# Minibinder mutants against a Myxococcota DUF7793 protein

Target, a DUF7793 domain-containing protein from Myxococcota (possibly one domain of it): MIPVDQWQHLGSSSNAEFYLVETEILAVVPYERCEDNEKTARESLAFQTAHWRSVGHRGAAIIFMDRVLVQDGGARTVYEEESHGLLTTCFALVGETFFGRVTASVYTGLKKPAIPTQVFRSLEDALPWIRETNRVRGGRI

Starting binder, 84 residues: DLEPTPEQQERYTREFKKFVKRLDNLYKRYREERKKAKEEGASEEVYEEIKERYERKKKEIYREFRKWRKKFEEEVKETQRRRQ

Here is the predicted structure of the unmutated complex.
Amino acid sequence: MIPVDQWQHLGSSSNAEFYLVETEILAVVPYERCEDNEKTARESLAFQTAHWRSVGHRGAAIIFMDRVLVQDGGARTVYEEESHGLLTTCFALVGETFFGRVTASVYTGLKKPAIPTQVFRSLEDALPWIRETNRVRGGRI
Amino acid sequence: DLEPTPEQQERYTREFKKFVKRLDNLYKRYREERKKAKEEGASEEVYEEIKERYERKKKEIYREFRKWRKKFEEEVKETQRRRQ
């Protein structure tokens, strides 16, 4: 269960809802069985960049991969080619199910984003890594 | 929750990687076709044809994988039921 009730809702894209988990951490919560593509990937990166720019500092994004069926070639190309220079410090891919972890692992194994990206079994497991990554790569714009 | 056996996990992972590779190869061809069309000064109709072909082939790849995955999930459920 994704604890969205504990977080401030930031807005929506065509395939996901965005929440603020902590000052330097946002969550991307896709709709069920979403099929991520070139358009939706751009929407996600644009949302993240706009948010970090508006608050004046960098931060991390958590993506709940159990909700994602697949990221097609367009999506993966966007993440690879358009993540350079992002204000997002890292991608934490959370997969509580076997299927979600396979989706996340194949994504990171085939085309590597320009920023640190790691797969986790739970939100709880991801948070320490995210906080350390933010300490190293975070800060004011 | 579905709990695939180690053999089922390996099989799913292999099939999912094949699915993703097919999508990547299709997208690469799509980009190459658009690049060539741009270099040749192609009409808007040509770009639309390229896009329609890409979307149709992508839907076919998705349909095939969803069909396979549905059967796979039924197999996993049956395996779990027999072990109870």

The binder approached the site with two helices. Its opening loop and first helix covered a hydrophobic stretch of the target formed by Phe98, Phe99, Val102, Val106 and Leu110, and continued past the target's Val70, Gly73, Arg76 and Glu81. Its second helix met the target's charged loop residues Arg33, Glu35 and Asp72 and also reached Phe99.

All structures and effects on binding described here were computed, not measured. Each mutant was made from, and compared with, the best design up to that point, called the template.

## 1. Positions 19 and 20

Aspartate in place of Phe19 and leucine in place of Val20, both in the first helix, were together predicted to be neutral, and the template stayed. Asp19 gave up the phenylalanine's packing on the target's Val70, as did the binder's Phe16 and Leu23. Leu20 kept the backbone hydrogen bond to the target's Arg76 and the contacts with Val106 and Leu110, and added packing on Arg76. Either the changes offset each other or neither mattered much.

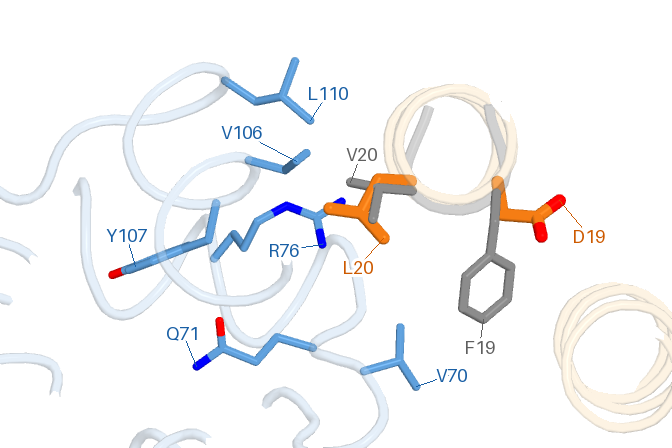
Asp19 and Leu20 near the target's Val70, Arg76, Val106 and Leu110, with old side chains gray, new ones orange and target residues blue. In every panel, a dashed line is a polar contact in that particular model; a bond that most other predictions lack is treated as absent in the text.

## 2. Position 69

Phenylalanine in place of Arg69, in the second helix, gave a poorer predicted binder and was dropped. It still packed on the target's Phe99 and removed a positive charge from beside the target's Arg33, which might have been expected to help. However, the binder's Phe16 and Val20 shifted from the target's Val70 and Val106 toward Tyr107, and Leu23 left the target's Asp72. A rigid ring may have fitted this partly polar spot less well than a flexible chain.

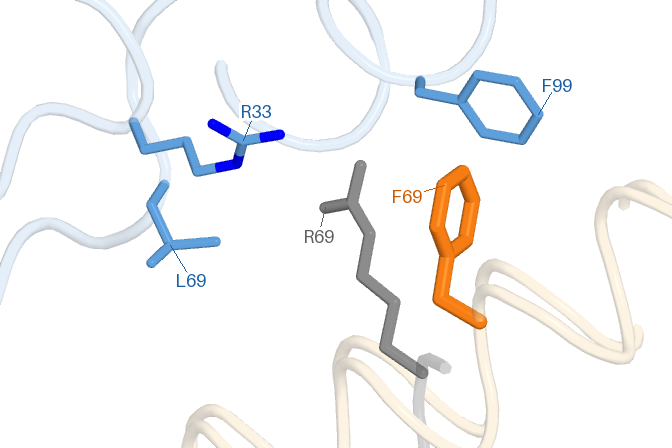
Phenylalanine in place of Arg69, with the target's Arg33, Leu69 and Phe99.

## 3. Position 24

With serine in place of Asp24, in the first helix, the design ranked about the same, so the template was retained. The aspartate had formed a salt bridge with the target's Arg76, whereas serine only grazed Gly73 and Arg76. The bridge from the binder's Arg31 to the target's Glu81 also disappeared. These ion pairs apparently contributed little, as is common where water competes for the charges.

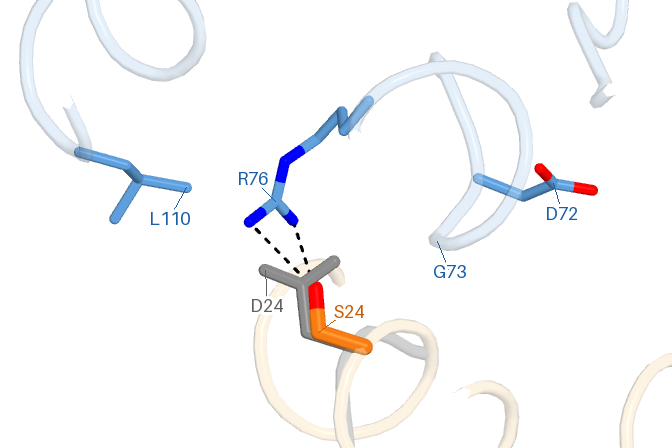
Serine in place of Asp24, with the target's Gly73 and Arg76.

## 4. Positions 31 and 72

Leucine in place of Arg31, with tyrosine in place of Phe72, was computed to be unfavorable and was not kept. Leu31, in the first helix, lost the salt bridge to the target's Glu81. Tyr72, in the second, still lay against the target's Phe99. The binder's Phe16 and Leu23 also came off the target's Val70. Since mutant 3 had tolerated losing the Glu81 bridge, that loss alone seemed an incomplete explanation, but the two mutations were not separated.

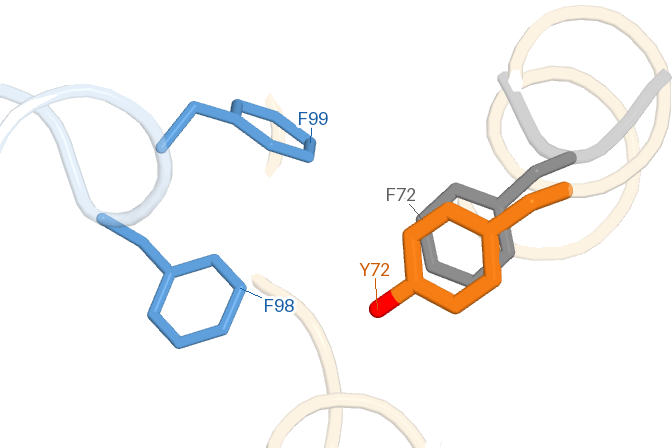
Tyrosine in place of Phe72, with the target's Phe98 and Phe99.

## 5. Positions 19 and 24

Valine in place of Phe19, with glycine in place of Asp24, was predicted to be beneficial, and this mutant became the template. Val19 only brushed the target's Val70, and Gly24 had no bridge to the target's Arg76. Elsewhere, the binder's Thr13 gained packing on the target's Val102, and Phe16 and Val20 reached the target's Tyr107, while Phe16 and Leu23 left Val70.

Smaller side chains may have let the first helix settle differently. Yet similar shifts toward Tyr107 had accompanied poorer mutants, so the contacts did not fully explain the gain, and neither mutation could be credited alone.

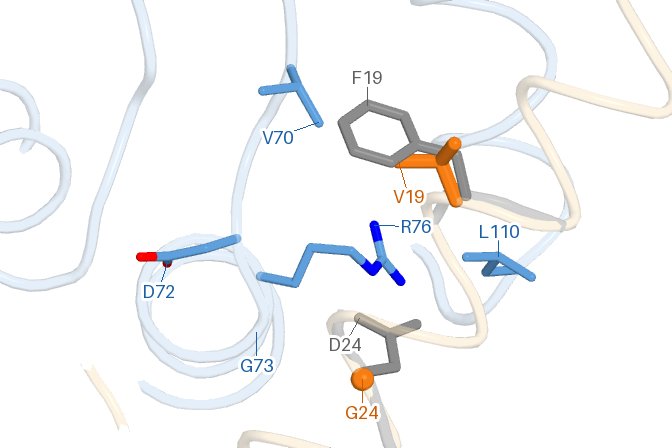
Val19 and Gly24, with the target's Val70, Gly73 and Arg76.

## 6. Position 73

Glutamine in place of Glu73 left the predicted binding essentially unchanged and was not adopted. In the template, this second-helix glutamate paired with the target's Arg33 and packed on Phe99. The uncharged amide kept only the packing, and the binder's Arg69 drew away from both target residues. Losing the attraction may have been balanced by less repulsion between the arginines.

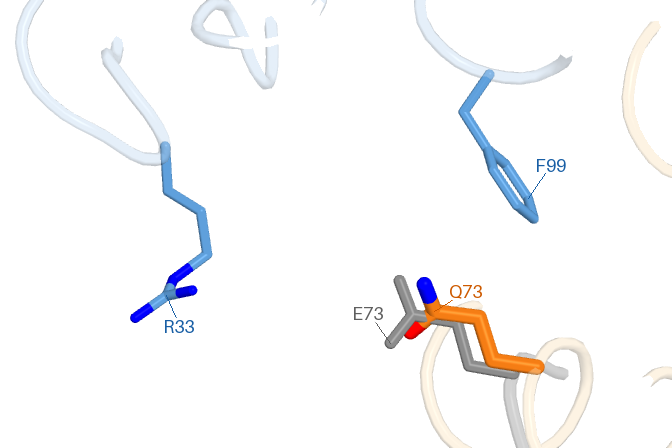
Glutamine in place of Glu73, with the target's Arg33 and Phe99.

## 7. Positions 23 and 66

The mutant with valine in place of Leu23 and alanine in place of Arg66 ranked lower and was discarded. Val23 still touched the target's Asp72, which gained a hydrogen bond from the binder's Tyr54. Ala66, in the second helix, was too short to keep the arginine's salt bridge with the target's Glu35 or its packing on Leu69, and the binder's Arg69 also left that leucine. These losses were the most visible explanation, although valine's weaker helix preference could have contributed.

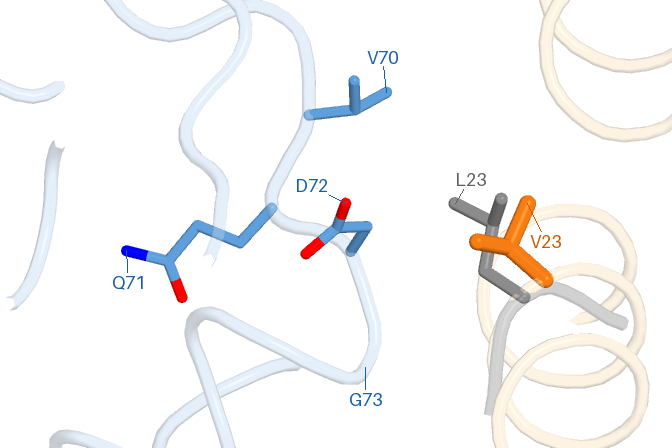
Valine in place of Leu23, with the target's Val70, Asp72 and Gly73.

## 8. Position 51

Aspartate in place of Lys51 was computed to be neutral, and the template stood. Neither side chain at this second-helix position made a lasting contact with the target, which probably explained why even a charge reversal went unnoticed.

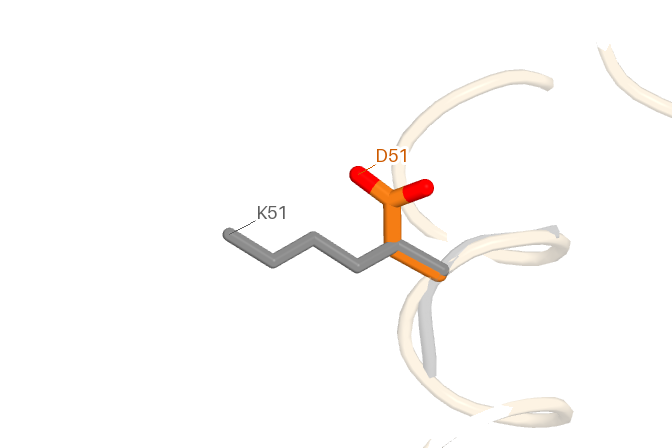
Aspartate in place of Lys51, with no target residue close enough to be drawn.

## 9. Position 16

Isoleucine in place of Phe16 was predicted to be deleterious and was rejected. From the middle of the first helix, the phenylalanine had packed on the target's Val102, Thr103, Val106 and Tyr107. Isoleucine made only glancing contact with the target's Leu69, Val102, Thr103 and Val106. Hydrophobicity alone was evidently insufficient, and this surface seemed to suit the reach and flat shape of the phenyl ring.

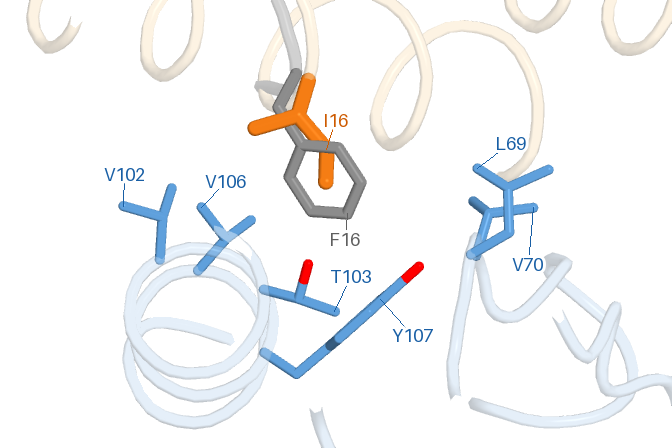
Isoleucine in place of Phe16, with the target's Val102, Thr103, Val106 and Tyr107.

## 10. Positions 62 and 69

Phenylalanine in place of Tyr62 and glutamine in place of Arg69 made a poorer predicted binder, so neither was kept. Phe62 preserved the tyrosine's packing on the target's Glu35 and Val70. Gln69 lost the target's Phe99 and hardly reached Leu69, and the binder's Glu73 no longer paired with the target's Arg33. Together with mutant 2, this suggested that arginine's long, flexible chain was useful despite the nearby like charge, though a cost from Phe62 could not be excluded.

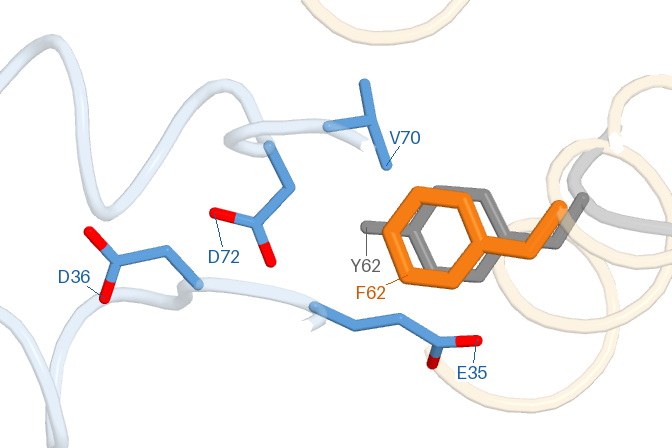
Phenylalanine in place of Tyr62, with the target's Glu35 and Val70.

## 11. Positions 2 and 17

Methionine in place of Leu2, with arginine in place of Lys17, ranked level with the template, which remained. Met2, in the opening loop, packed on the target's Phe99 as leucine had. Arg17, in the first helix, likewise kept the contact with the target's Val106. Both offered similar chemistry to the same partners, consistent with the neutral prediction.

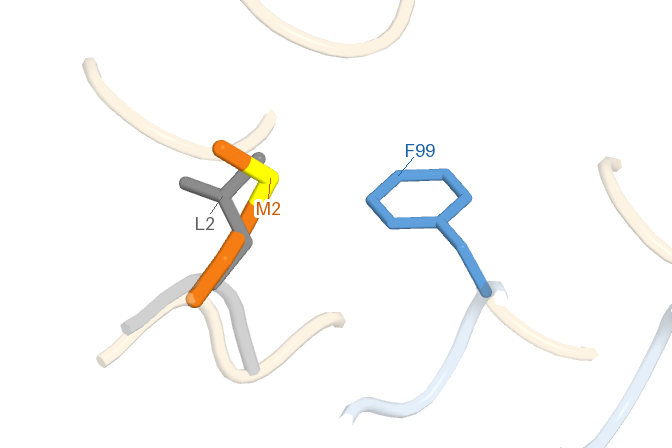
Methionine in place of Leu2, with the target's Phe99.

## 12. Positions 2 and 16

Combining phenylalanine in place of Leu2 with isoleucine in place of Phe16 was computed to be unfavorable, and the pair was set aside. Phe2 failed to hold the contact with the target's Phe99, and Ile16 again only skimmed the target's Val102 and Val106. Isoleucine had already ranked lower by itself, so it could account for the result, leaving the effect of Phe2 uncertain.

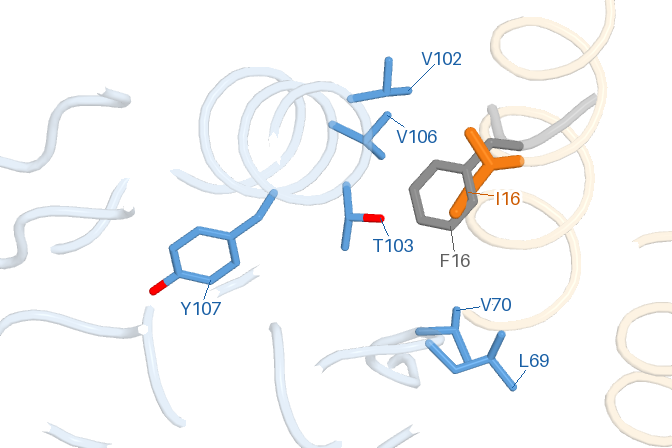
Isoleucine in place of Phe16, with the target's Leu69, Val102 and Val106.

## 13. Positions 13 and 51

Valine in place of Thr13, with aspartate in place of Lys51, was predicted to be neutral, and the template was unchanged. Val13, in the first helix, packed on the target's Val102 just as threonine had. Asp51 again stayed clear of the target.

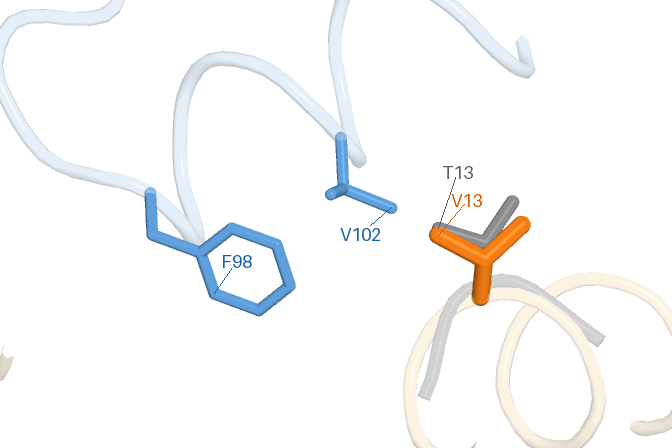
Valine in place of Thr13, with the target's Phe98 and Val102.

## 14. Position 13

On its own, valine in place of Thr13 also ranked about the same and was not carried forward. Exchanging a hydroxyl for a methyl group preserved the branched shape and the contact with the target's Val102. That contact apparently neither needed the hydroxyl nor profited from a more hydrophobic partner.

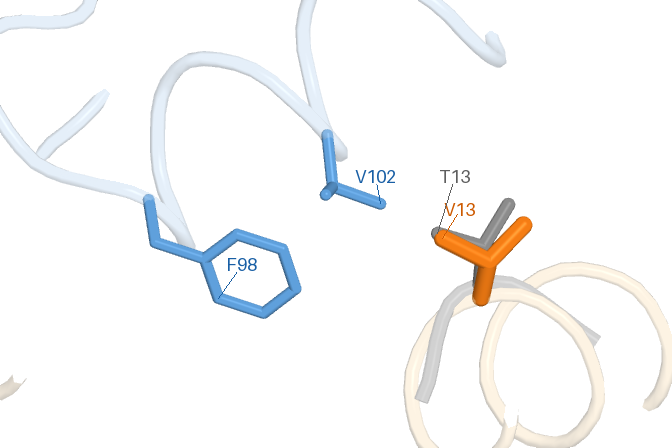
The single mutation to Val13, with the target's Phe98 and Val102.

## 15. Positions 16 and 31

The mutant carrying tryptophan in place of Phe16 and proline in place of Arg31 ranked lower and was abandoned. Trp16 kept the target's Val102 and Thr103 but lost Val106 and Tyr107. The binder's Thr13, Lys17 and Val20 also lost packing along that target helix, although Leu23 regained the target's Val70. Pro31 gave up only faint contacts with the target's Thr77 and Glu81, but proline lacks the backbone NH that a helix needs. An oversized ring, a disturbed helix or both could have been responsible.

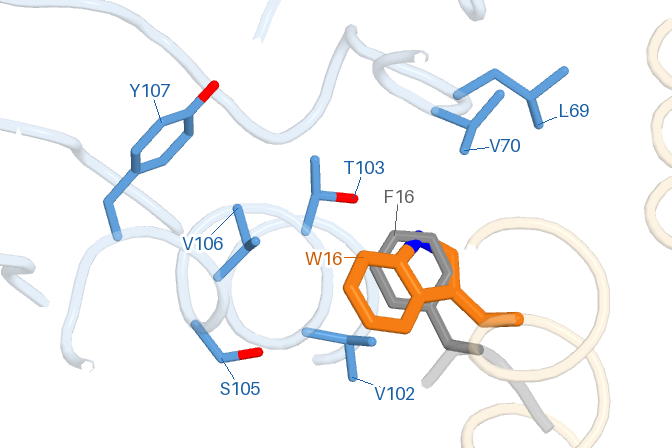
Tryptophan in place of Phe16, with the target's Val102, Thr103, Val106 and Tyr107.

## 16. Position 14

Lysine in place of Arg14 had no appreciable effect on predicted binding, so the template stayed. The mutation conserved the positive charge at a first-helix position where neither residue steadily engaged the target.

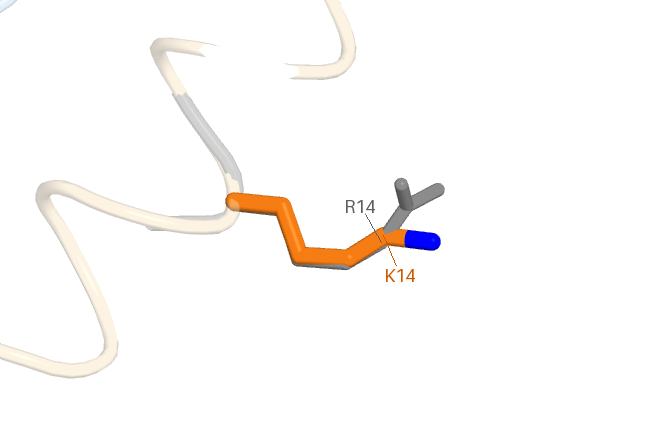
Lysine in place of Arg14, with no target residue near enough to be shown.

## 17. Position 62

Leucine in place of Tyr62 produced a better predicted binder, which became the template. The tyrosine had packed on the target's Glu35 and Val70, whereas leucine touched them only lightly. The binder's Phe16 returned to Val70, while the contacts of Thr13 with the target's Val102, and of Phe16 and Val20 with its Tyr107, were lost. Removing an aromatic ring may have let the binder sit more comfortably against the Val70 loop. The gain belonged to this mutation, but the contacts alone did not establish its cause.

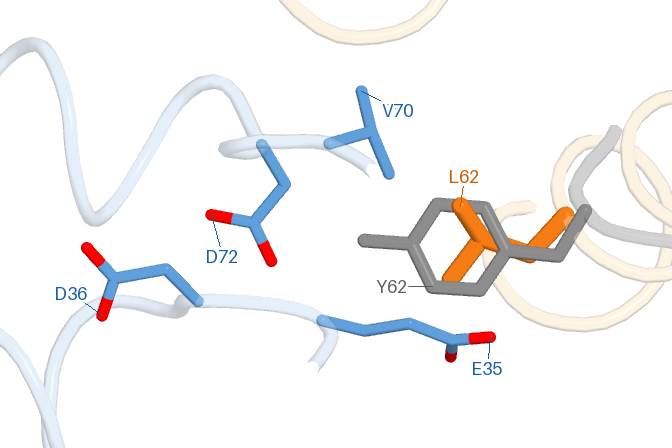
Leucine in place of Tyr62, with the target's Glu35, Val70 and Asp72.

## 18. Positions 25 and 32

Lysine in place of Asn25 and lysine in place of Glu32 were together computed to be neutral and were not adopted. Neither first-helix position held a contact with the target before or after, so the added positive charge probably faced solvent.

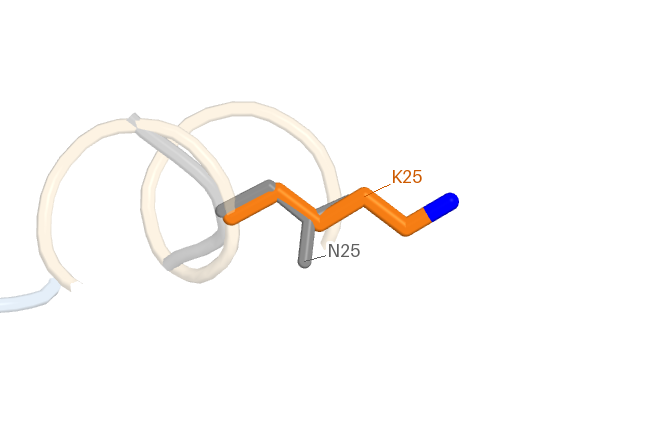
Lysine in place of Asn25, with no target residue within drawing distance.

## The final design

The best design was mutant 17, which carried Val19, Gly24 and Leu62. It ranked higher than the starting binder, and its interface was predicted with confidence.

Final sequence: DLEPTPEQQERYTREFKKVVKRLGNLYKRYREERKKAKEEGASEEVYEEIKERYERKKKEILREFRKWRKKFEEEVKETQRRRQ

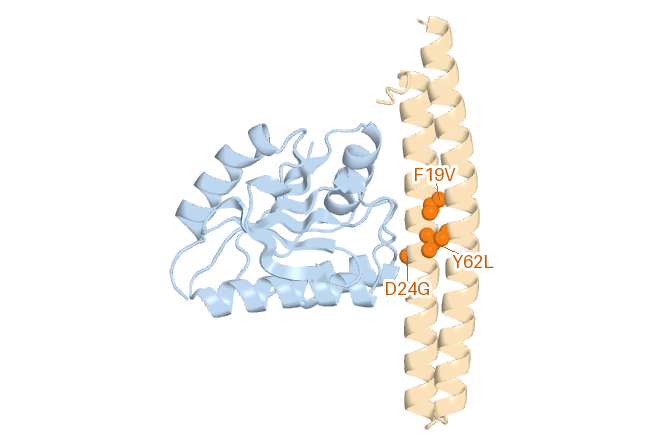
The final complex, with the target pale blue, the binder pale orange and the side chains that differ from the start as orange spheres.

## What the predictions favored

The modelled interface rested on hydrophobic packing. The binder's Phe16 lay against the target's Val70, Val102, Thr103 and Val106, and the predictions favored phenylalanine there over isoleucine. The binder's Leu2, Pro4, Gln9, Tyr12 and Phe72 covered the target's Phe98 and Phe99, while Lys17 and Val20 met its Val106. The binder's Tyr27 lay over the target's Gly73 and Gly74 and hydrogen-bonded to Glu38. Several of these positions, including Tyr12 and Tyr27, were never varied, so their importance was inferred from contacts alone.

Around the target's Leu69 and Asp72, the binder used Leu23, Lys58, Phe65, Arg66 and Arg69. The predictions favored keeping arginine at 69 and, less certainly, at 66, where it also paired with the target's Glu35. Binder salt bridges to the target's Arg76 and Arg33 appeared dispensable, and mutations at binder positions 13, 14, 25, 32 and 51 changed little.

Beside the target's Val70 and Gly73, the predictions favored smaller side chains: leucine at binder position 62, and valine at 19 together with glycine at 24. They argued against isoleucine at 16 and phenylalanine at 69. Tryptophan at 16, leucine or proline at 31, tyrosine at 72 and phenylalanine at 2 were also suspect, although each was tested only as part of a pair.